Biochemist: The target is an Hpt domain-containing protein from Shewanella indica.

Target sequence: MREQLLHELLNANEADLISLKSALKDGDEDKTKSIAHKIKGAAKIISATSIVKHCEQLEQAETLEEASVYLVTLSNSLEHLAGDIRSYLSSKKKEQMDFAI

Starting nanobody, numbered sequentially rather than by an antibody scheme: QVQLQESGGGLVQAGSSLRLACAATGSILSSYNVGWYRQAPGKQRGMVAIIIKDGATGYADSVKGRFTISRDNAKNTVYLQMNSLKPEDTATYYCHAIDSGGRRGYSGSRHYWGQGTQVTVSS

The two are predicted to dock like this:
């Protein structure tokens, strides 16, 4: 159950990051800020404070160039979170196999 | 209106360092987002580094760990420290300043460019 929620979060964040990069490339301010808001909401649920901060910076950006800087920072934070989640899931799979033996 | 003047380019060997400077007149540069862009022959102009008004910075992946952008408000100047230069860093480097459009959003931004300075890195 928790593992399925984490898989869903990984997939959602990856899809949202792709859409965010596309929106920013298109200069679409409204879409860029809408996607940042969505990512922020999910990040608050899991208390990912760095991601919340970077999403807020992206929502408040006044220029395309500011948004581009914060997108890179957000992307790095999301990749770090993804690594942590995958490590956790990997350790849980190994734990289950050891237990079954 | 801000006017930008780049300096510090030149011909250097691979592994060398250079420091580019972008000096501004006509306005206070600290109220702008300032970036360095580069364009090699046959390539599109690409972002190298940017420093935004609040001091946050961004770098292209190809220069991370080698290049550092900084701001000296007393001299109204932005620098690009370029270490461990490679032949693929060869390009014309442009200073770029951006004034916010405020309520007009991203599309209301004003963009100012310097004339460029050549950096050539030989192997």
């Amino acid at each position: 159950m928790r593992e399925q929620l984490l898989h869903e979060l990984l997939n959602a964040n990856e899809a949202d990051l792709i859409s965010l990069k596309s929106a920013l490339k298109d200069g679409d301010e409204d879409k860029t800020k809408s996607i940042a808001h969505k990512i922020k909401g999910a990040a608050k649920i899991i208390s990912a404070t760095s991601i919340v901060k970077h999403c807020e910076q992206l929502e408040q950006a006044e220029t395309l160039e500011e948004a581009s800087v914060y997108l890179v920072t957000l992307s790095n934070s999301l990749e770090h979170l993804a690594g942590d989640i995958r490590s956790y899931l990997s350790s849980k799979k190994k734990e289950q196999m050891d237990f079954a033996i | 209106q801000v006017q930008l003047q780049e300096s510090g380019g030149g011909l250097v060997q691979a592994g060398s360092s250079l420091r580019l400077a972008c000096a501004a007149t006509g306005s206070i540069l600290s109220s702008y987002n300032v970036g360095w862009y580069r364009q090699a022959p046959g390539k599109q102009r690409g972002m190298v580094a940017i420093i935004i008004k609040d001091g946050a910075t961004g770098y292209a992946d190809s220069v991370k760990g080698r290049f550092t952008i900084s701001r000296d408000n007393a001299k109204n100047t932005v620098y690009l420290q370029m270490n461990s230069l490679k032949p693929e860093d060869t390009a014309t480097y442009y200073c770029h300043a951006i004034d916010s459009g405020g309520r007009r959003g991203y599309s209301g931004s004003r963009h100012y460019w310097g004339q460029g300075t050549q950096v050539t890195v030989s192997s």

Structural biologist: Every structure and outcome here reflects a computed view of the interface, not a laboratory measurement.

Biochemist: The first mutant carries N33I and S100A. In the starting binder, our reference, Asn33 in CDR1 hydrogen-bonds to the target's Thr63 and Glu66, and Ser100 in CDR3 to its Glu62. Is this a predicted gain or loss for binding?

Structural biologist: Seemingly a loss. The mutant has no reliable placement on the target, so its contacts are unknown. Neither new side chain can hydrogen-bond, which may be costly beside this polar, acidic patch.

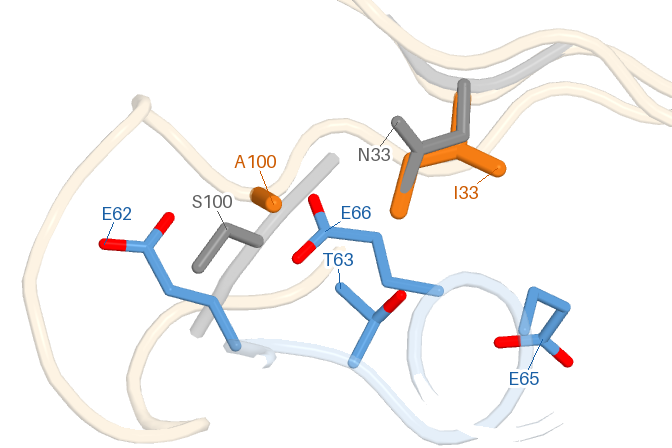
N33I and S100A laid onto the reference pose, with old side chains gray, new ones orange, and target Glu62, Thr63, Glu65 and Glu66 blue. These views use one predicted model apiece and draw its polar contacts as dashes; only those that persist from model to model count as bonds in the text.

Biochemist: Next come I50N and H96P. The binder's Ile50 in CDR2 rests against target Glu65 and Val69, while its His96 in CDR3 grazes Glu65. Do these edits reduce predicted affinity?

Structural biologist: Yes, it seems to decrease, and no dependable pose emerges. Asparagine is probably a poorer partner for the nonpolar valine, and proline could distort the base of CDR3, but the effects cannot be separated.

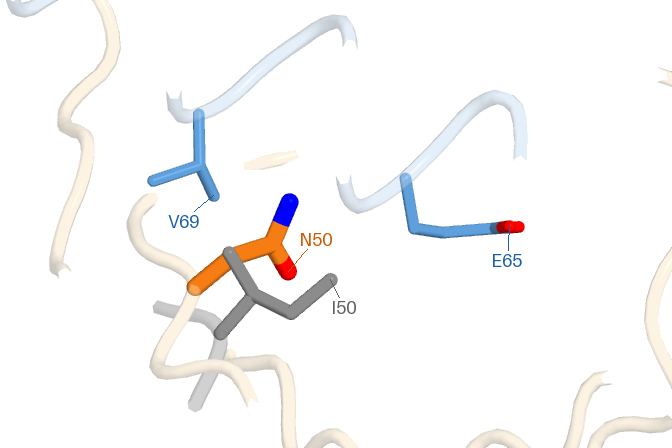
I50N beside target Glu65 and Val69.

Biochemist: Take D54P with G105S. Binder Asp54 in CDR2 hydrogen-bonds to target Tyr70, and Gly105 in CDR3 lightly meets target Glu29 and Glu62. Is modelled binding left intact?

Structural biologist: No, it is impaired, and the new contacts are uncertain. Proline cannot accept the tyrosine's hydrogen bond with its side chain, and both edits restrict the backbone, which might reshape these loops.

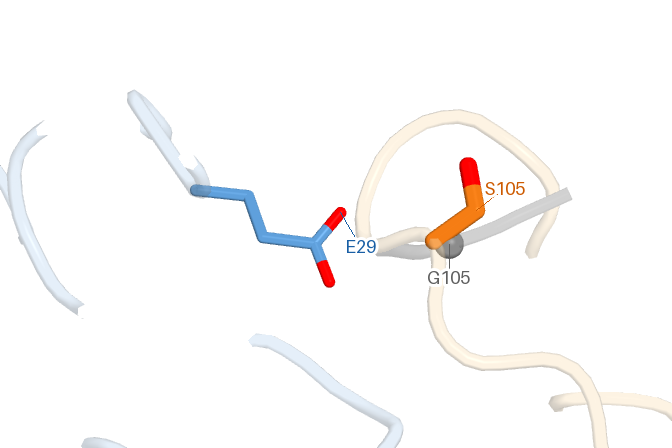
G105S near target Glu29.

Biochemist: Now T57L and Y106L. Thr57 in CDR2 skims target Val69. Tyr106 in CDR3 lies against target Glu29, Lys33, Glu62, Thr63 and Leu64, with a backbone hydrogen bond to Glu29. Tell me plainly whether the pair helps or harms.

Structural biologist: It harms predicted binding, leaving no trustworthy pose. Leucine may cover less of the surface under the aromatic ring, though the edit at 57 could also be responsible.

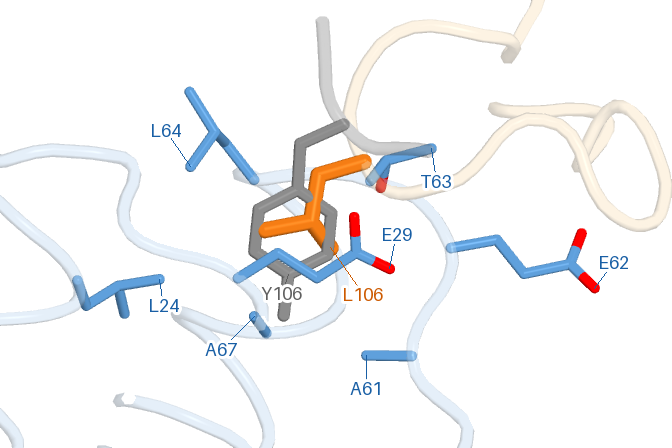
Y106L with target Leu24, Glu29, Thr63, Leu64 and Ala67.

Biochemist: Consider T57Y and S100T, replacing the binder threonine near target Val69 and the serine bonded to target Glu62. Can they be regarded as beneficial?

Structural biologist: No, they are predicted to be detrimental. The binding geometry is unresolved. Threonine keeps a hydroxyl but adds a methyl group, and tyrosine is much larger than what it replaces, so crowding is conceivable at either site.

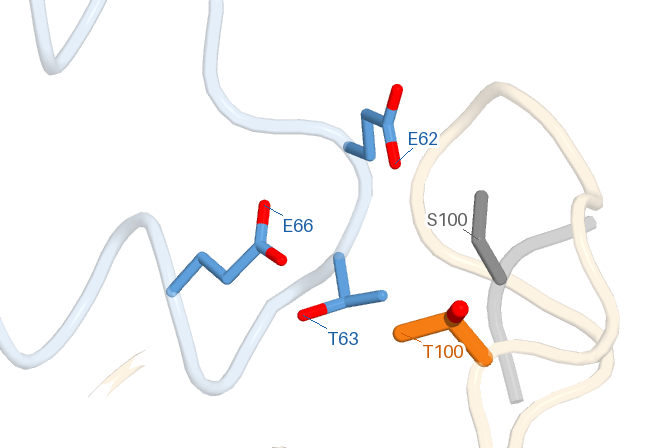
S100T near target Glu62, Thr63 and Glu66.

Biochemist: What about I50W with Y106H? Binder Ile50 contacts target Glu65 and Val69, and binder Tyr106 spans the patch around target Glu29 and Leu64. A gain or a loss, in your view?

Structural biologist: Seemingly a large loss in predicted binding, without a credible pose. Tryptophan may be too bulky at 50, while histidine offers a smaller, more polar ring at 106.

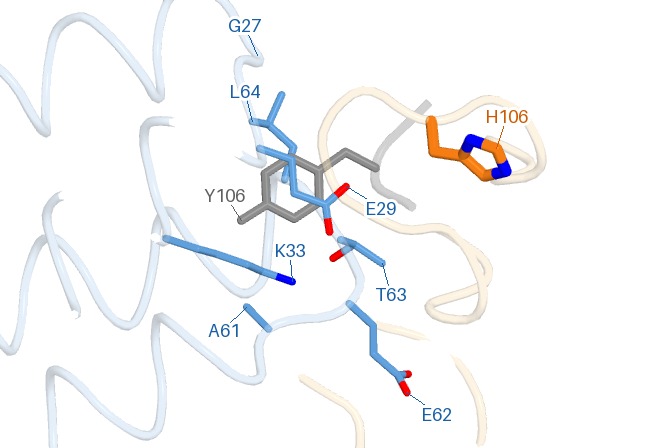
Y106H laid onto the reference pose near target Glu29, Lys33, Glu62 and Leu64.

Biochemist: S100T now comes with S109T. Binder Ser100 bonds to target Glu62, and Ser109, also in CDR3, brushes target Glu62 and Thr63. Does this reduce affinity?

Structural biologist: Yes, predicted affinity falls sharply, and the binder cannot be placed reliably. Both mutants containing S100T fare badly, hinting that branching is unwelcome there, but neither tests that edit alone.

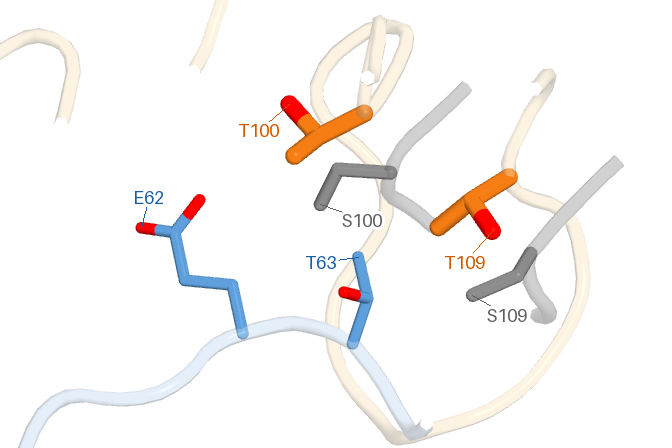
S100T and S109T beside target Glu62 and Thr63.

Biochemist: Next are I98Y and Y106F. Ile98 in CDR3 sits against target Thr63 and Glu65, while binder Tyr106 covers the neighbouring patch reaching to target Glu29. Does binding stay intact?

Structural biologist: No, it is severely impaired in the prediction. Phenylalanine lacks only tyrosine's hydroxyl, whereas a ring at 98 adds considerable bulk. Without a dependable pose, the contacts cannot explain the loss.

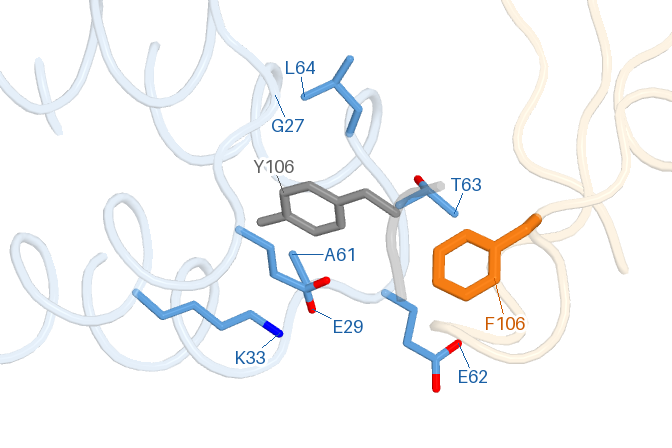
Y106F laid onto the reference pose near target Glu29, Lys33, Thr63 and Leu64.

Biochemist: Suppose I98Y comes with Y106L, replacing the same binder residues, both of which touch target Thr63. Does that help or harm?

Structural biologist: Neither, really: predicted binding is about level, and the reference stays. The pose shifts, with binder Tyr98 meeting target Glu62 and hydrogen-bonding to Thr63 and Glu66, while binder Leu106 has no stable contact. The binder's Met47 reaches target Glu65 and its Ser109 bonds to Glu62, but its Asn33 loses contacts and its Lys53 loses a salt bridge to Glu62. This differs from the previous mutant only at 106, so leucine there may permit a rearrangement that phenylalanine does not.

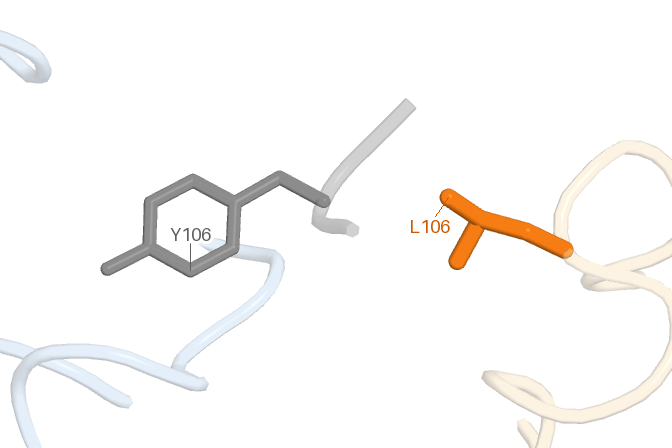
Y106L with the old binder laid onto the new pose and no target residue close enough to draw.

Biochemist: Then N33W and G58D. Binder Asn33 bonds to target Thr63 and Glu66, and Gly58 in CDR2 just reaches target Val69. Are these beneficial for engaging the target?

Structural biologist: No, the computed effect is detrimental, with no convincing pose. Tryptophan could crowd the target helix, and aspartate would put a negative charge beside a valine on an already acidic surface.

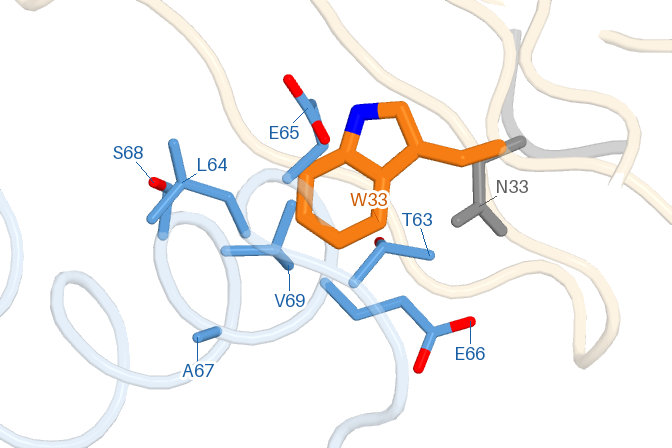
N33W laid onto the reference pose near target Thr63, Glu65, Glu66 and Val69.

Biochemist: How about I98K and G105D? Binder Ile98 leans on target Thr63 and Glu65, and binder Gly105 grazes target Glu29 and Glu62. Gain or loss?

Structural biologist: A large predicted loss, with the placement uncertain. Aspartate may be repelled by those glutamates. Lysine looks complementary to target Glu65, but burying a charge is costly unless it pairs well.

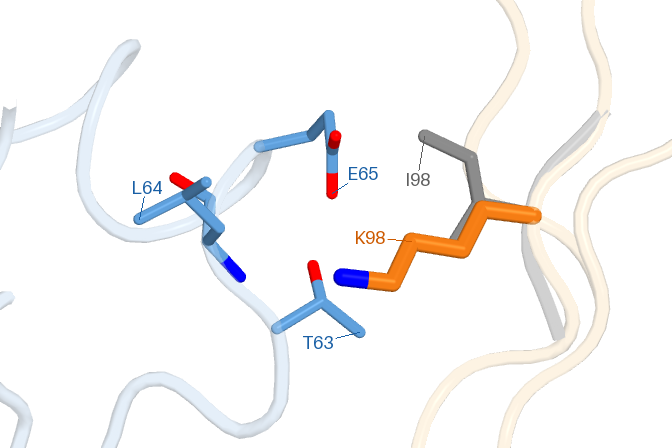
I98K laid onto the reference pose beside target Thr63, Leu64 and Glu65.

Biochemist: Now I98T with Y106W. Again, binder Ile98 touches target Thr63 and Glu65, and binder Tyr106 touches target Glu29, Lys33 and Glu62 through Leu64. Do the edits reduce affinity?

Structural biologist: No, predicted affinity increases, and this becomes the reference. Binder Trp106 keeps the tyrosine's contacts and extends to target Leu24, Gly27, Thr32 and Ala67, adding hydrogen bonds to Glu29 and the backbone of Ala61. Binder Thr98 only skims its old partners. The larger indole ring, with its NH donor, probably fills this site better, although the edits share the credit.

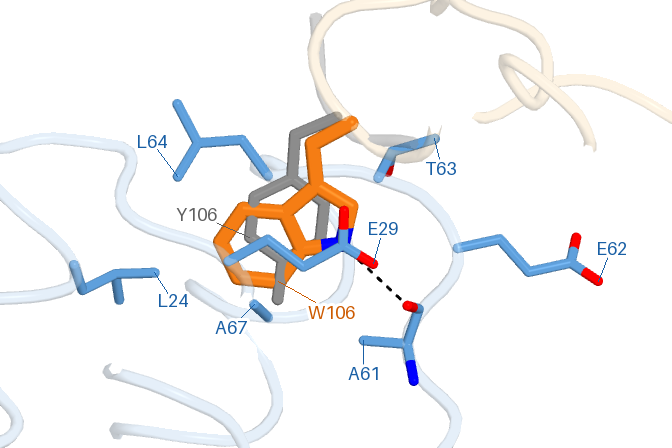
Y106W among target Leu24, Glu29, Ala61, Leu64 and Ala67.

Biochemist: On that reference come I52L and W106Y. Ile52 in CDR2 lies against target Glu66, Val69 and Tyr70, and binder Trp106 has the contacts you just described. Is binding preserved?

Structural biologist: No, modelled binding is greatly impaired. Binder Leu52 keeps the same partners, but Tyr106 loses target Gly27, Thr32, Lys33 and Glu62, along with the bond to Ala61. Elsewhere, binder Asn33 loses its bond to target Thr63, and binder Lys53 its salt bridge to Glu66. This supports a role for the indole, though leucine's different shape may contribute.

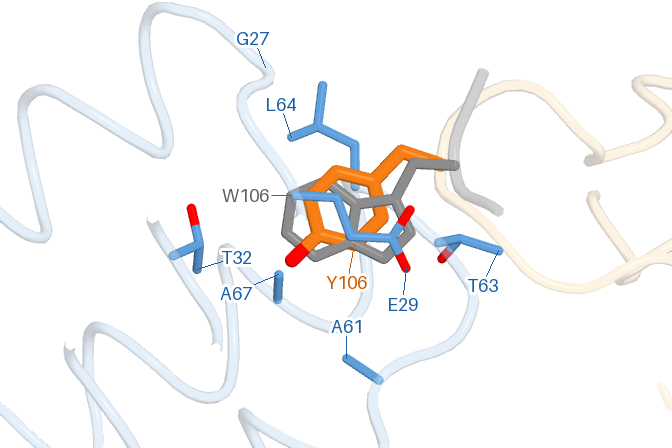
W106Y near target Gly27, Glu29, Thr32, Ala61 and Leu64.

Biochemist: Take N33S and A56I. Binder Asn33 hydrogen-bonds to target Thr63 and Glu66, while Ala56 in CDR2 hardly reaches target Val69. Plainly, do they help or harm?

Structural biologist: They help predicted binding, and both join the reference. Binder Ile56 settles against target Val69 and Tyr70, and binder Thr98 against Thr63. The binder's Ser33 makes only glancing contact, and its Lys53 loses the salt bridge to target Glu66. Added hydrophobic packing plausibly outweighs the lost polar bonds, or the smaller serine may ease the fit.

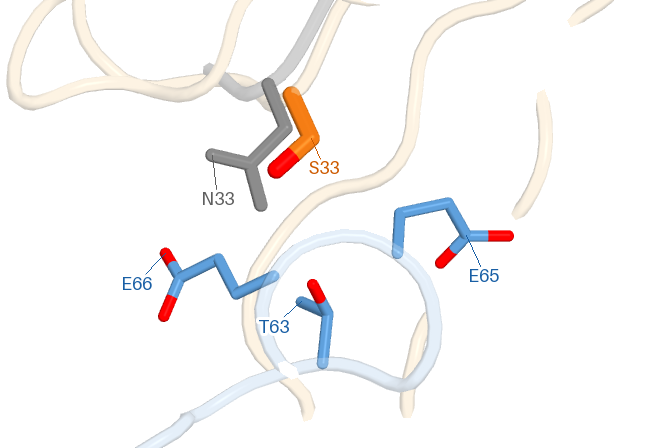
N33S beside target Thr63, Glu65 and Glu66.

Biochemist: Next, I52M and D54E. Binder Ile52 contacts target Glu66, Val69 and Tyr70, and binder Asp54 bonds to that tyrosine. Can this mutant be called beneficial?

Structural biologist: No, it is expected to be detrimental. Binder Met52 keeps those neighbours, but Glu54 gives up the hydrogen bond and approaches target Glu66. Binder Ile56 loses target Val69, though binder Ser33 gains a bond to Glu66. The longer acid probably brings like charges too close, so even a conservative edit may be costly.

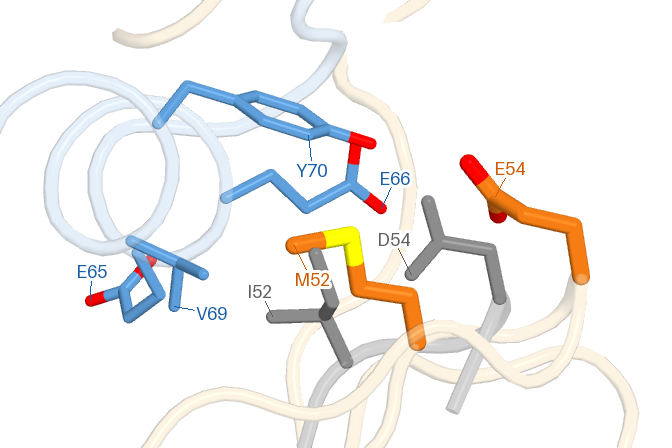
I52M and D54E with target Glu65, Glu66, Val69 and Tyr70.

Biochemist: What of G58A with D99Q? Binder Gly58 now has no persistent target contact, and Asp99 in CDR3 brushes target Thr63. Would you call it a gain or a loss?

Structural biologist: Seemingly a gain in predicted binding, and both edits enter the reference. Binder Ala58 rests on target Val69, Gln99 still only brushes the target, and binder Ile50 loses contact with Glu65. The added methyl likely extends the hydrophobic cluster around the valine, while removing a negative charge near this acidic face may also help.

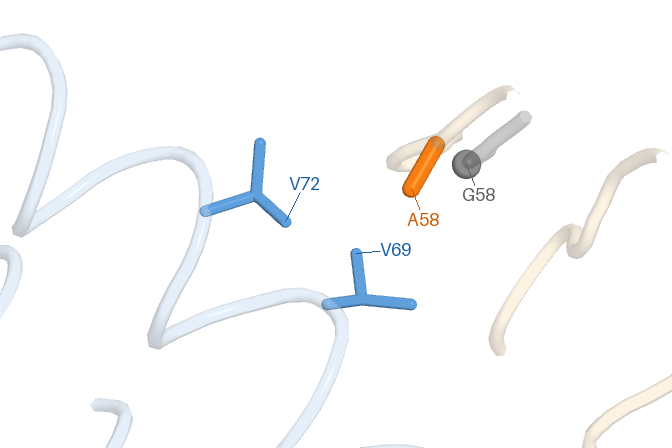
G58A near target Val69 and Val72.

Biochemist: Now T98L and S109A. In this reference, binder Thr98 contacts target Thr63 and Glu65 and hydrogen-bonds to the latter, while binder Ser109 skims target Glu62 and Thr63. Does affinity drop?

Structural biologist: Yes, computed affinity drops steeply. Binder Leu98 retains the packing but cannot make the hydrogen bond, and Ala109 merely grazes target Thr63. Binder His96 loses its packing against target Glu65, although binder Ser33 gains a bond to Glu66. Both edits remove hydroxyls, and the lost bond at 98 is the most visible candidate cause.

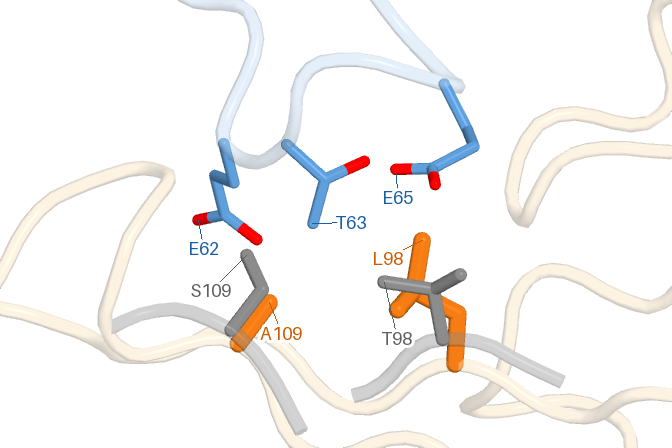
T98L and S109A beside target Glu62, Thr63 and Glu65.

Biochemist: Consider S33Q and A58G. Binder Ser33 lightly touches target Thr63, Glu65 and Glu66, and binder Ala58 sits on target Val69. Do these leave binding intact?

Structural biologist: No, they impair predicted binding. Binder Gln33 lies against target Thr63 and binder Ile50 regains Glu65, but Gly58 no longer holds any target contact. That fits a useful methyl at 58, though a longer residue at 33 might also be unfavorable.

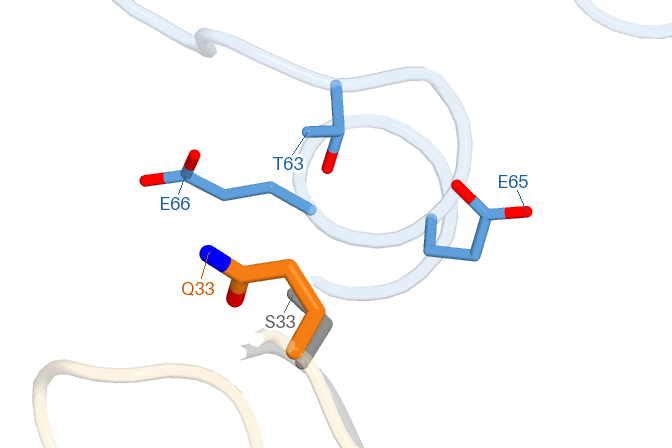
S33Q near target Thr63, Glu65 and Glu66.

Biochemist: Then K53I with W106I. Lys53 in CDR2 forms salt bridges with target Glu62 and Glu66 in this reference, and binder Trp106 nestles among target Leu24, Glu29, Leu64 and their neighbours. Help or harm?

Structural biologist: Substantial harm to predicted binding, with no reliable pose. Isoleucine supplies neither lysine's charge nor tryptophan's broad ring and hydrogen-bond donor, so either loss could matter. The reference stays.

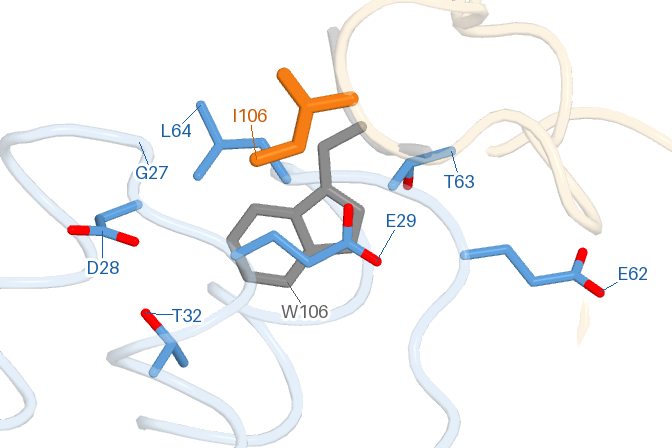
W106I laid onto the reference pose near target Gly27, Glu29, Thr32 and Leu64.

Biochemist: Which design is best overall?

Structural biologist: The one carrying N33S, A56I, G58A, I98T, D99Q and Y106W. Its predicted binding is far better than the starting design's, and its interface is modelled with confidence.

Final sequence: QVQLQESGGGLVQAGSSLRLACAATGSILSSYSVGWYRQAPGKQRGMVAIIIKDGITAYADSVKGRFTISRDNAKNTVYLQMNSLKPEDTATYYCHATQSGGRRGWSGSRHYWGQGTQVTVSS

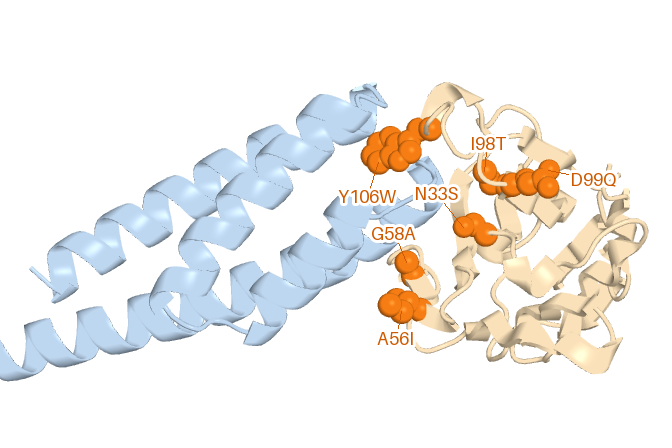
The whole final complex, with the target pale blue, the binder pale orange and side chains that differ from the start as orange spheres.

Biochemist: So what does this target want from a binder?

Structural biologist: The predictions favor tryptophan at binder position 106, reaching from target Leu24 and Thr32 across to Leu64 and Ala67 and hydrogen-bonding to Glu29 and Ala61. They also favor a hydrophobic CDR2 surface around target Val69 and Tyr70, built from binder Ile50, Ile52, Ile56 and the small Ala58. Polar partners complete the interface: binder Lys53 for target Glu62 and Glu66, binder Thr98 for target Glu65, and the short binder Asp54 for target Tyr70. Small serine at 33 and neutral glutamine at 99 accompany gains.

Because the edits come in pairs, these preferences are inferences. In this pose, the predictions argue against shrinking binder residue 106, enlarging 33, replacing the serines at 100 and 109, putting proline at 54 or 96, or bringing more negative charge toward the target's glutamates.